Student: The target is an Lrp/AsnC family transcriptional regulator from Thermoprotei: MSKLVESYILILVETGKEYEVAEEIKRIKGVEDVLITYGIYDIVVKVETESLEKLNEIVTRIRRIPGVRQTTTLVGVGV

The starting nanobody, numbered sequentially along its chain: QVQLVESGGGLVQAGGSLRLSCAASGSIFGIFSMGWYRQAPGKQRELVAVIFISGSTKYADSVEGRSTISSDNAKNTVYLQLSSLKPEDTAVYYCNALRLATSPFGPDYEYWGQGTQVTVSS

All structures and binding outcomes here are computed predictions, not laboratory measurements.

Does F52V with S54D make a stronger binder, a weaker one, or no change?

Tutor: A stronger binder, as predicted. In CDR2, F52 lies against target E53, N56 and E57; the smaller valine trades E57 for L52. Binder position 54 exchanges its hydrogen bond to target E53 for contact with L52. Binder F32 settles against target L52, L55 and N56, while L100 and W112 lose contacts. The nanobody may sit better on this helix, though neither mutation can take sole credit. This variant becomes the template.

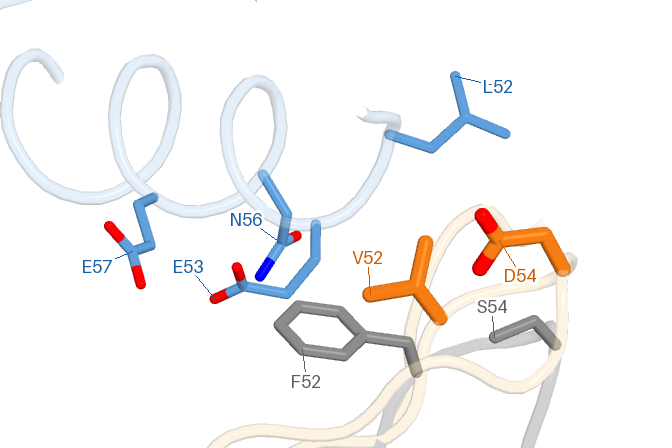
F52V and S54D beside target L52, E53, N56 and E57, with old side chains gray, new ones orange and target residues blue. Here and below, any dashes link polar atoms that lie close in one sampled model; the text follows the consensus of the predictions, so the two can differ.

Student: Which way does E110Y move binding?

Tutor: Steeply downward in the prediction. E110, in CDR3, forms salt bridges with target R63 and R64, and with tyrosine no reliable pose emerges. A neutral ring probably cannot replace a carboxylate beside these arginines. The template keeps E110.

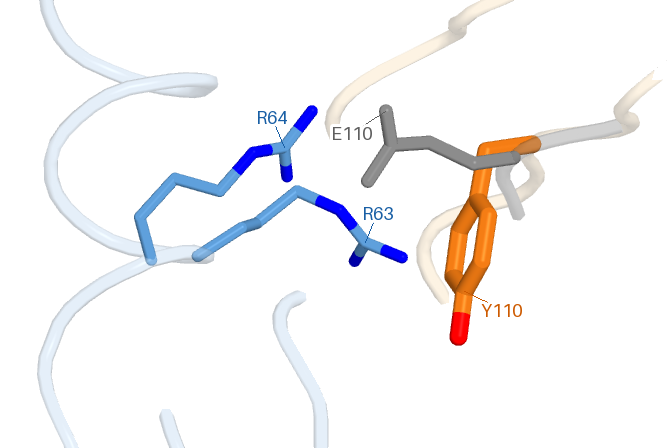
E110Y overlaid on the template's pose, with target R63 and R64.

Student: Is P107F better, worse or equivalent?

Tutor: Much worse, by prediction. CDR3's P107 rests against target Q70, and the variant has no dependable placement. Proline restricts the backbone, so it may hold the loop in shape, or phenylalanine may simply be too large. Proline stays.

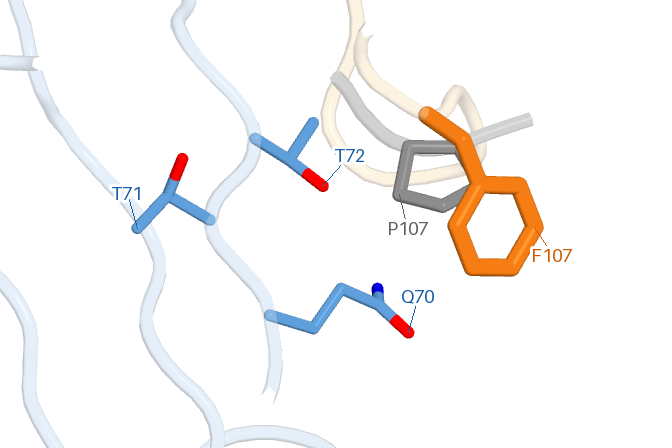
P107F with target Q70, T71 and T72.

Student: Does D108W favor or disfavor binding?

Tutor: It is predicted to disfavor it strongly. D108 lies along target strand residues T71 to T73, pairing backbones with T71 and hydrogen bonding to T71 and T73. Tryptophan leaves the pose uncertain. A small carboxylate suits threonine hydroxyls and backbone amides, and a bulky ring probably disrupts that network. We keep D108.

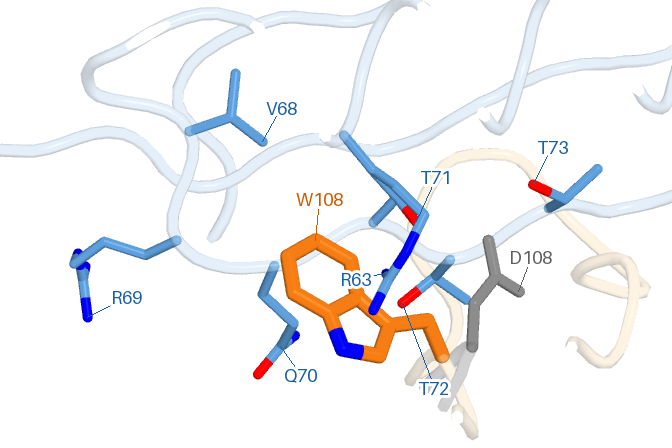
D108W overlaid on the template's pose, near target R63 and Q70 to T73.

Student: What do V52L, L98Y and L100F together do to affinity?

Tutor: Predicted affinity falls sharply. In the template, V52 meets target L52, E53 and N56, while CDR3's L98 and L100 touch target V59 and T73, respectively. With all three enlarged, no convincing complex forms. Crowding is plausible, but I cannot assign it to one mutation. None is kept.

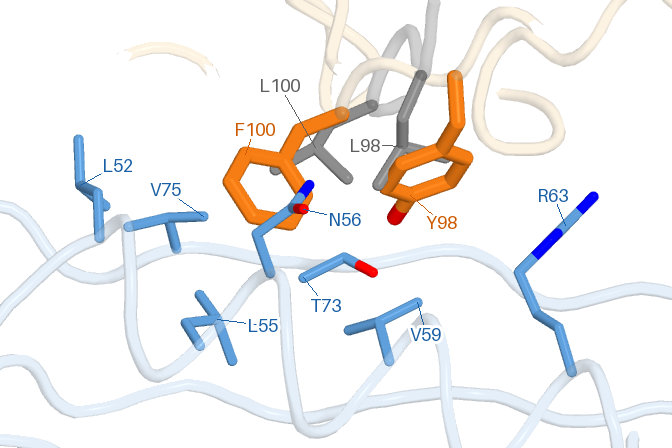
L98Y and L100F near target L55, N56, V59, R63 and T73.

Student: And V52L, K58L and L98V: stronger, weaker or unchanged?

Tutor: Far weaker in the model, with no trustworthy pose. Leucine cannot make the salt bridge from CDR2's K58 to target E57, and valine shortens the side chain reaching target V59. V52L recurs from the previous variant, but accompanying mutations obscure its role in both. The template stands.

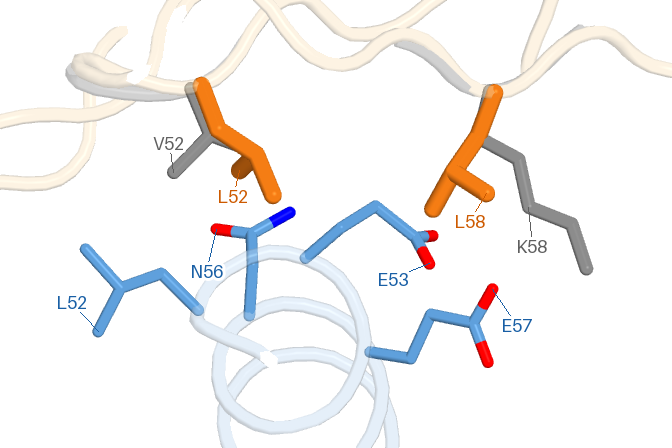
V52L and K58L overlaid on the template's pose, with target L52, E53, N56 and E57.

Student: In which direction does L100I take binding?

Tutor: Predicted binding deteriorates greatly. L100 touches target T73, whereas isoleucine finds no consistent contact. The nanobody shifts position, and its framework Y37 loses a hydrogen bond to target R64. These side chains are isomers, but isoleucine branches nearer the backbone, so shape appears to matter beyond hydrophobicity. Leucine stays.

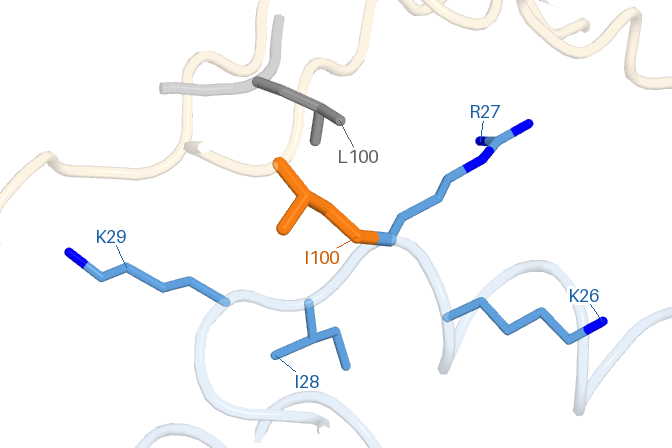
L100I, with the template laid onto the variant's pose, near target K26, R27, I28 and K29.

Student: How does F32E compare with the template?

Tutor: It is a much worse predicted binder. F32, in CDR1, covers target L52, L55 and N56; with glutamate, the binding mode is unresolved. Placing a charge against leucines probably costs both hydrophobic contact and favorable hydration. F32 remains.

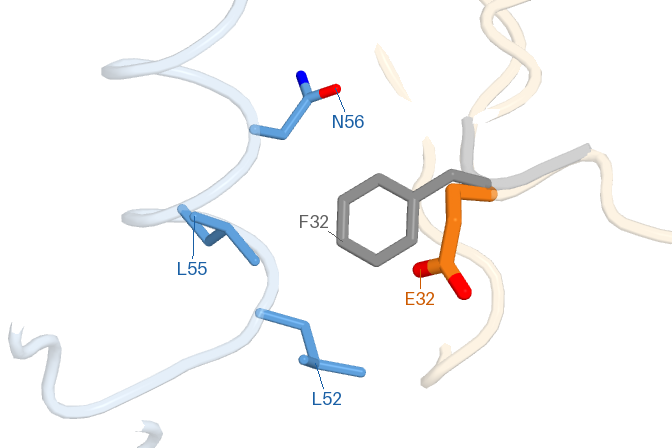
F32E overlaid on the template's pose, with target L52, L55 and N56.

Student: Do D54Y and L98Y together help or hinder binding?

Tutor: They hinder it severely in the prediction. Binder D54 touches target L52 and binder L98 touches target V59, but the double tyrosine variant lacks a credible pose. The rings may not fit. Both variants containing L98Y fare badly, although neither isolates it. We keep the template.

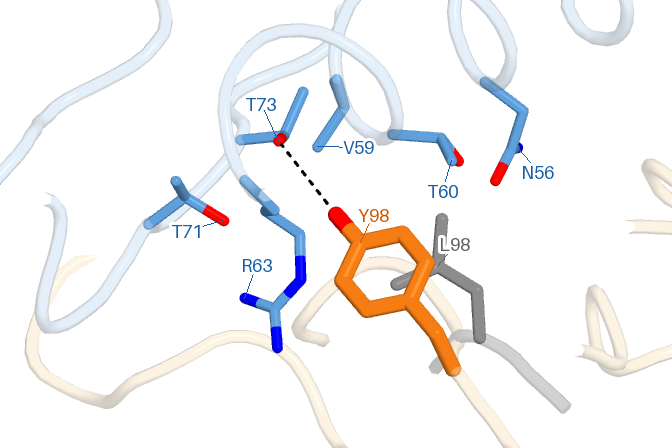
L98Y among target N56, V59, T60, R63, T71 and T73.

Student: What is the effect on affinity of K58S, S103G and G106E?

Tutor: Predicted affinity increases. Position 58 gives up its salt bridge to target E57, and serine hydrogen bonds to target E53 instead. In CDR3, position 103 has no stable contact before or after, while the new E106 grazes target T72. Binder I53 loses contact with target L52. The short polar serine may suit this spot, but the loop changes could also contribute. All three enter the template.

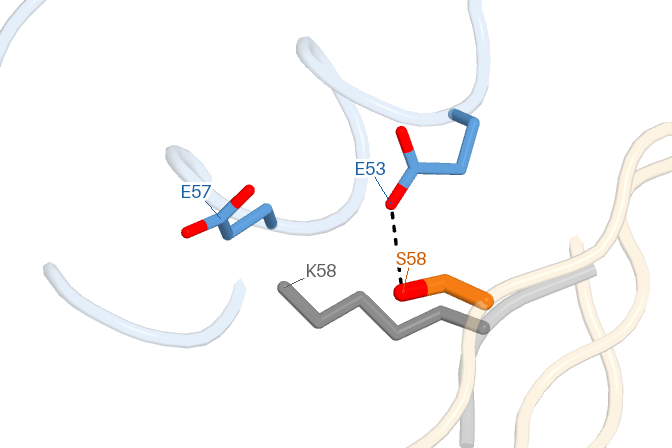
K58S with target E53 and E57.

Student: Does F105Y strengthen binding, weaken it or leave it alone?

Tutor: Essentially no change is predicted. Neither ring at this CDR3 position holds a lasting target contact, so the added hydroxyl apparently has little to engage. The template retains F105.

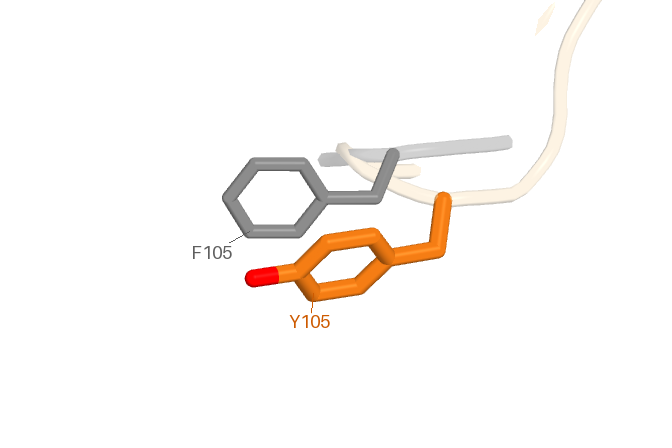
F105Y, with no target residue close enough to draw.

Student: Which way does binding go with L100Q, D108L and E110D?

Tutor: Far downward, according to the model, which cannot place this variant reliably. Glutamine makes the contact with target T73 polar, leucine removes the carboxylate beside target T71 and T73, and aspartate shortens the reach toward target R63 and R64. Any of these could be responsible, and none carries forward.

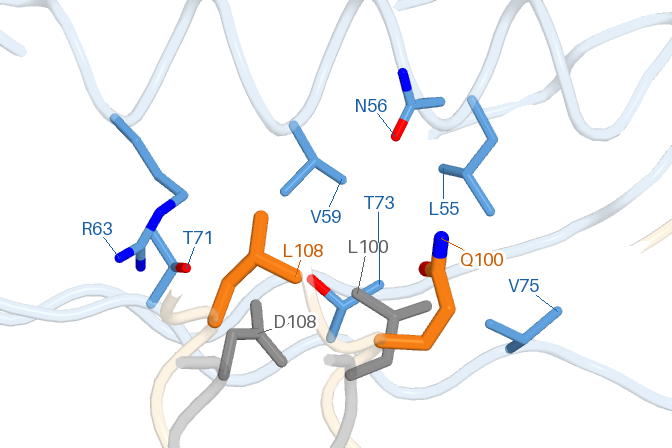
D108L and L100Q overlaid on the template's pose, near target V59, R63, T71 and T73.

Student: Is F29S an improvement, a setback or equivalent?

Tutor: A predicted improvement. Neither phenylalanine nor serine at this CDR1 position makes a persistent target contact, so the contacts do not explain it. An indirect effect on the loop's conformation is possible. F29S joins the template.

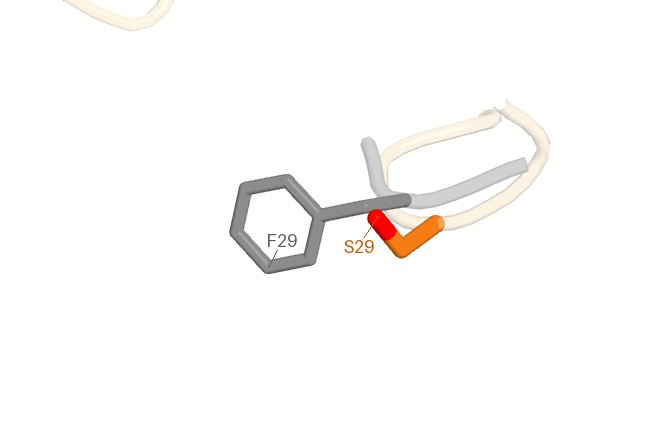
F29S, with no target residue near enough to show.

Student: Is the combination of S33Y, G103L and D108Y favorable or unfavorable?

Tutor: Highly unfavorable to predicted binding, with no clear pose. In the template, CDR1's S33 hydrogen bonds to target N56, G103 brushes target T72 and L74, and D108 grips the target strand. Each gains bulk. Losing D108 fits the earlier results there, though the other mutations may add damage. The template is unchanged.

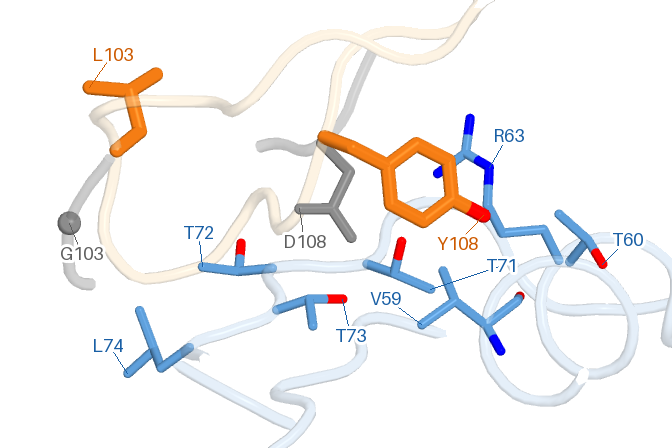
D108Y and G103L overlaid on the template's pose, near target R63 and T71 to L74.

Student: How does affinity respond to G103P with Y109E?

Tutor: It is expected to decrease. Proline loses glycine's light contact with target T72 and L74, while binder position 109 only skims target R63 either way. The backbone hydrogen bonds from binder P104 to target Y41 and binder E106 to target T72 disappear. Proline may constrain CDR3 awkwardly, but its effect is not separated from Y109E. Neither is adopted.

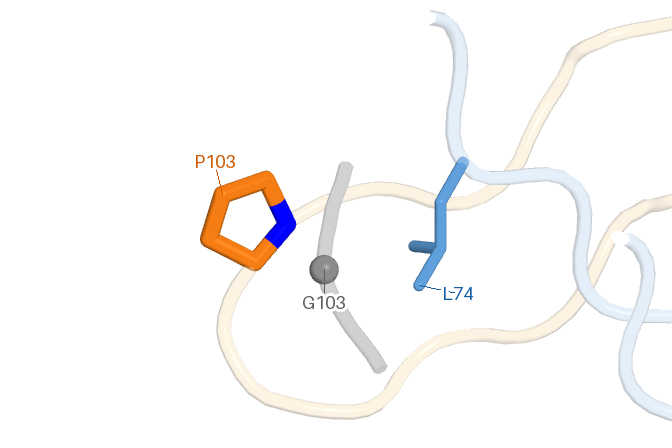
G103P beside target L74.

Student: Where do V52F and F105D fall: stronger, weaker or no change?

Tutor: Much weaker, as computed. The restored phenylalanine adds target N56 to valine's contacts with L52 and E53, while D105 loses F105's faint contact with target Y41. Binder F32 gains target L55, and D108 gains a backbone hydrogen bond with target R63. However, the hydrogen bonds from binder Y37, P104 and E106 to target R64, Y41 and T72 vanish. Those losses seem to outweigh the gains, whichever mutation causes them. We keep the template.

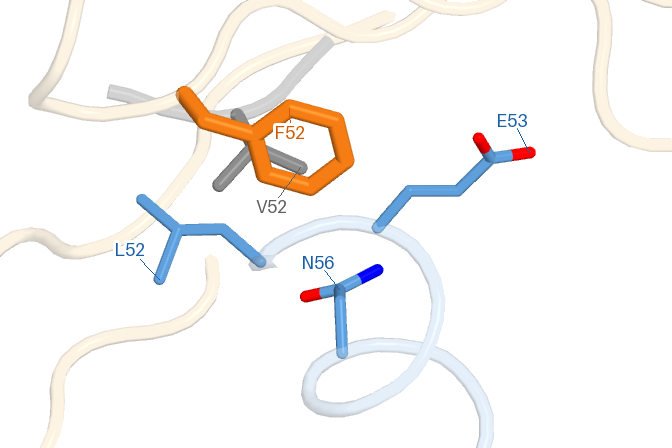
V52F with target L52, E53 and N56.

Student: Does V52N move binding up or down?

Tutor: Down, in the prediction. Valine sits against target L52 and E53, whereas asparagine only brushes those and N56. Binder S58 also loses its hydrogen bond to target E53. A polar amide is probably a poorer partner for the target's leucine. Valine stays.

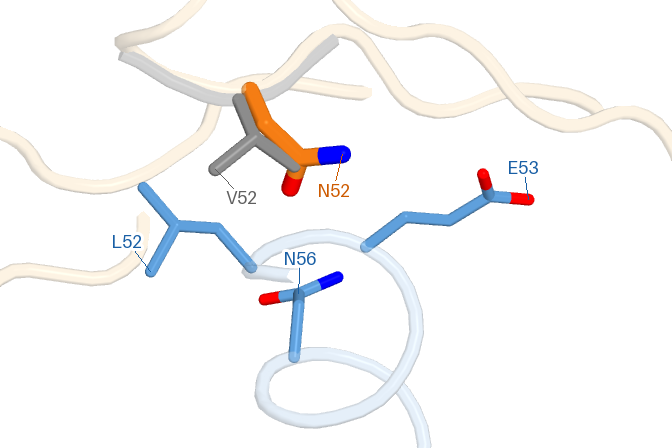
V52N with target L52, E53 and N56.

Student: Which design is best overall?

Tutor: The template carrying F29S, F52V, S54D, K58S, S103G and G106E. It is predicted to bind far better than the starting nanobody, with a confidently modelled interface.

Its sequence is: QVQLVESGGGLVQAGGSLRLSCAASGSISGIFSMGWYRQAPGKQRELVAVIVIDGSTSYADSVEGRSTISSDNAKNTVYLQLSSLKPEDTAVYYCNALRLATGPFEPDYEYWGQGTQVTVSS

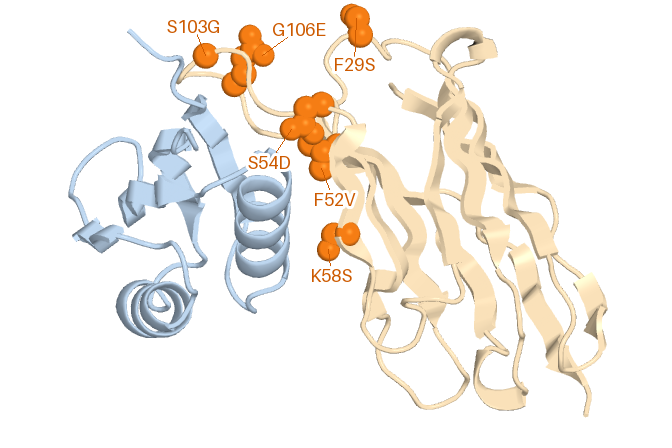
The final complex, with the target pale blue, the binder pale orange and side chains that differ from the start as orange spheres.

Student: What does this target want from a binder?

Tutor: The predictions favor engaging its helix and neighboring strand together. On the helix, they favor an aromatic F32 against target L52 and N56, a compact nonpolar V52 against target L52 and E53, and L98 against target V59. Small polar S33 and S58 hydrogen bond to target N56 and E53, though their individual contributions are not isolated. Target R63 and R64 suit the acidic E110, with binder Y37 also bonding to R64.

Along the strand, they favor D108 for hydrogen bonds to target T71 and T73, P107 against target Q70, and leucine's particular shape at binder position 100 against target T73. CDR3 should keep its backbone bonds to target Y41 and T72, and serine is preferred to phenylalanine at binder position 29.

The predictions argue against large rings at binder positions 107, 108 and 110, glutamate at 32, asparagine at 52 and isoleucine at 100. Combinations that enlarge several interface side chains also fare poorly.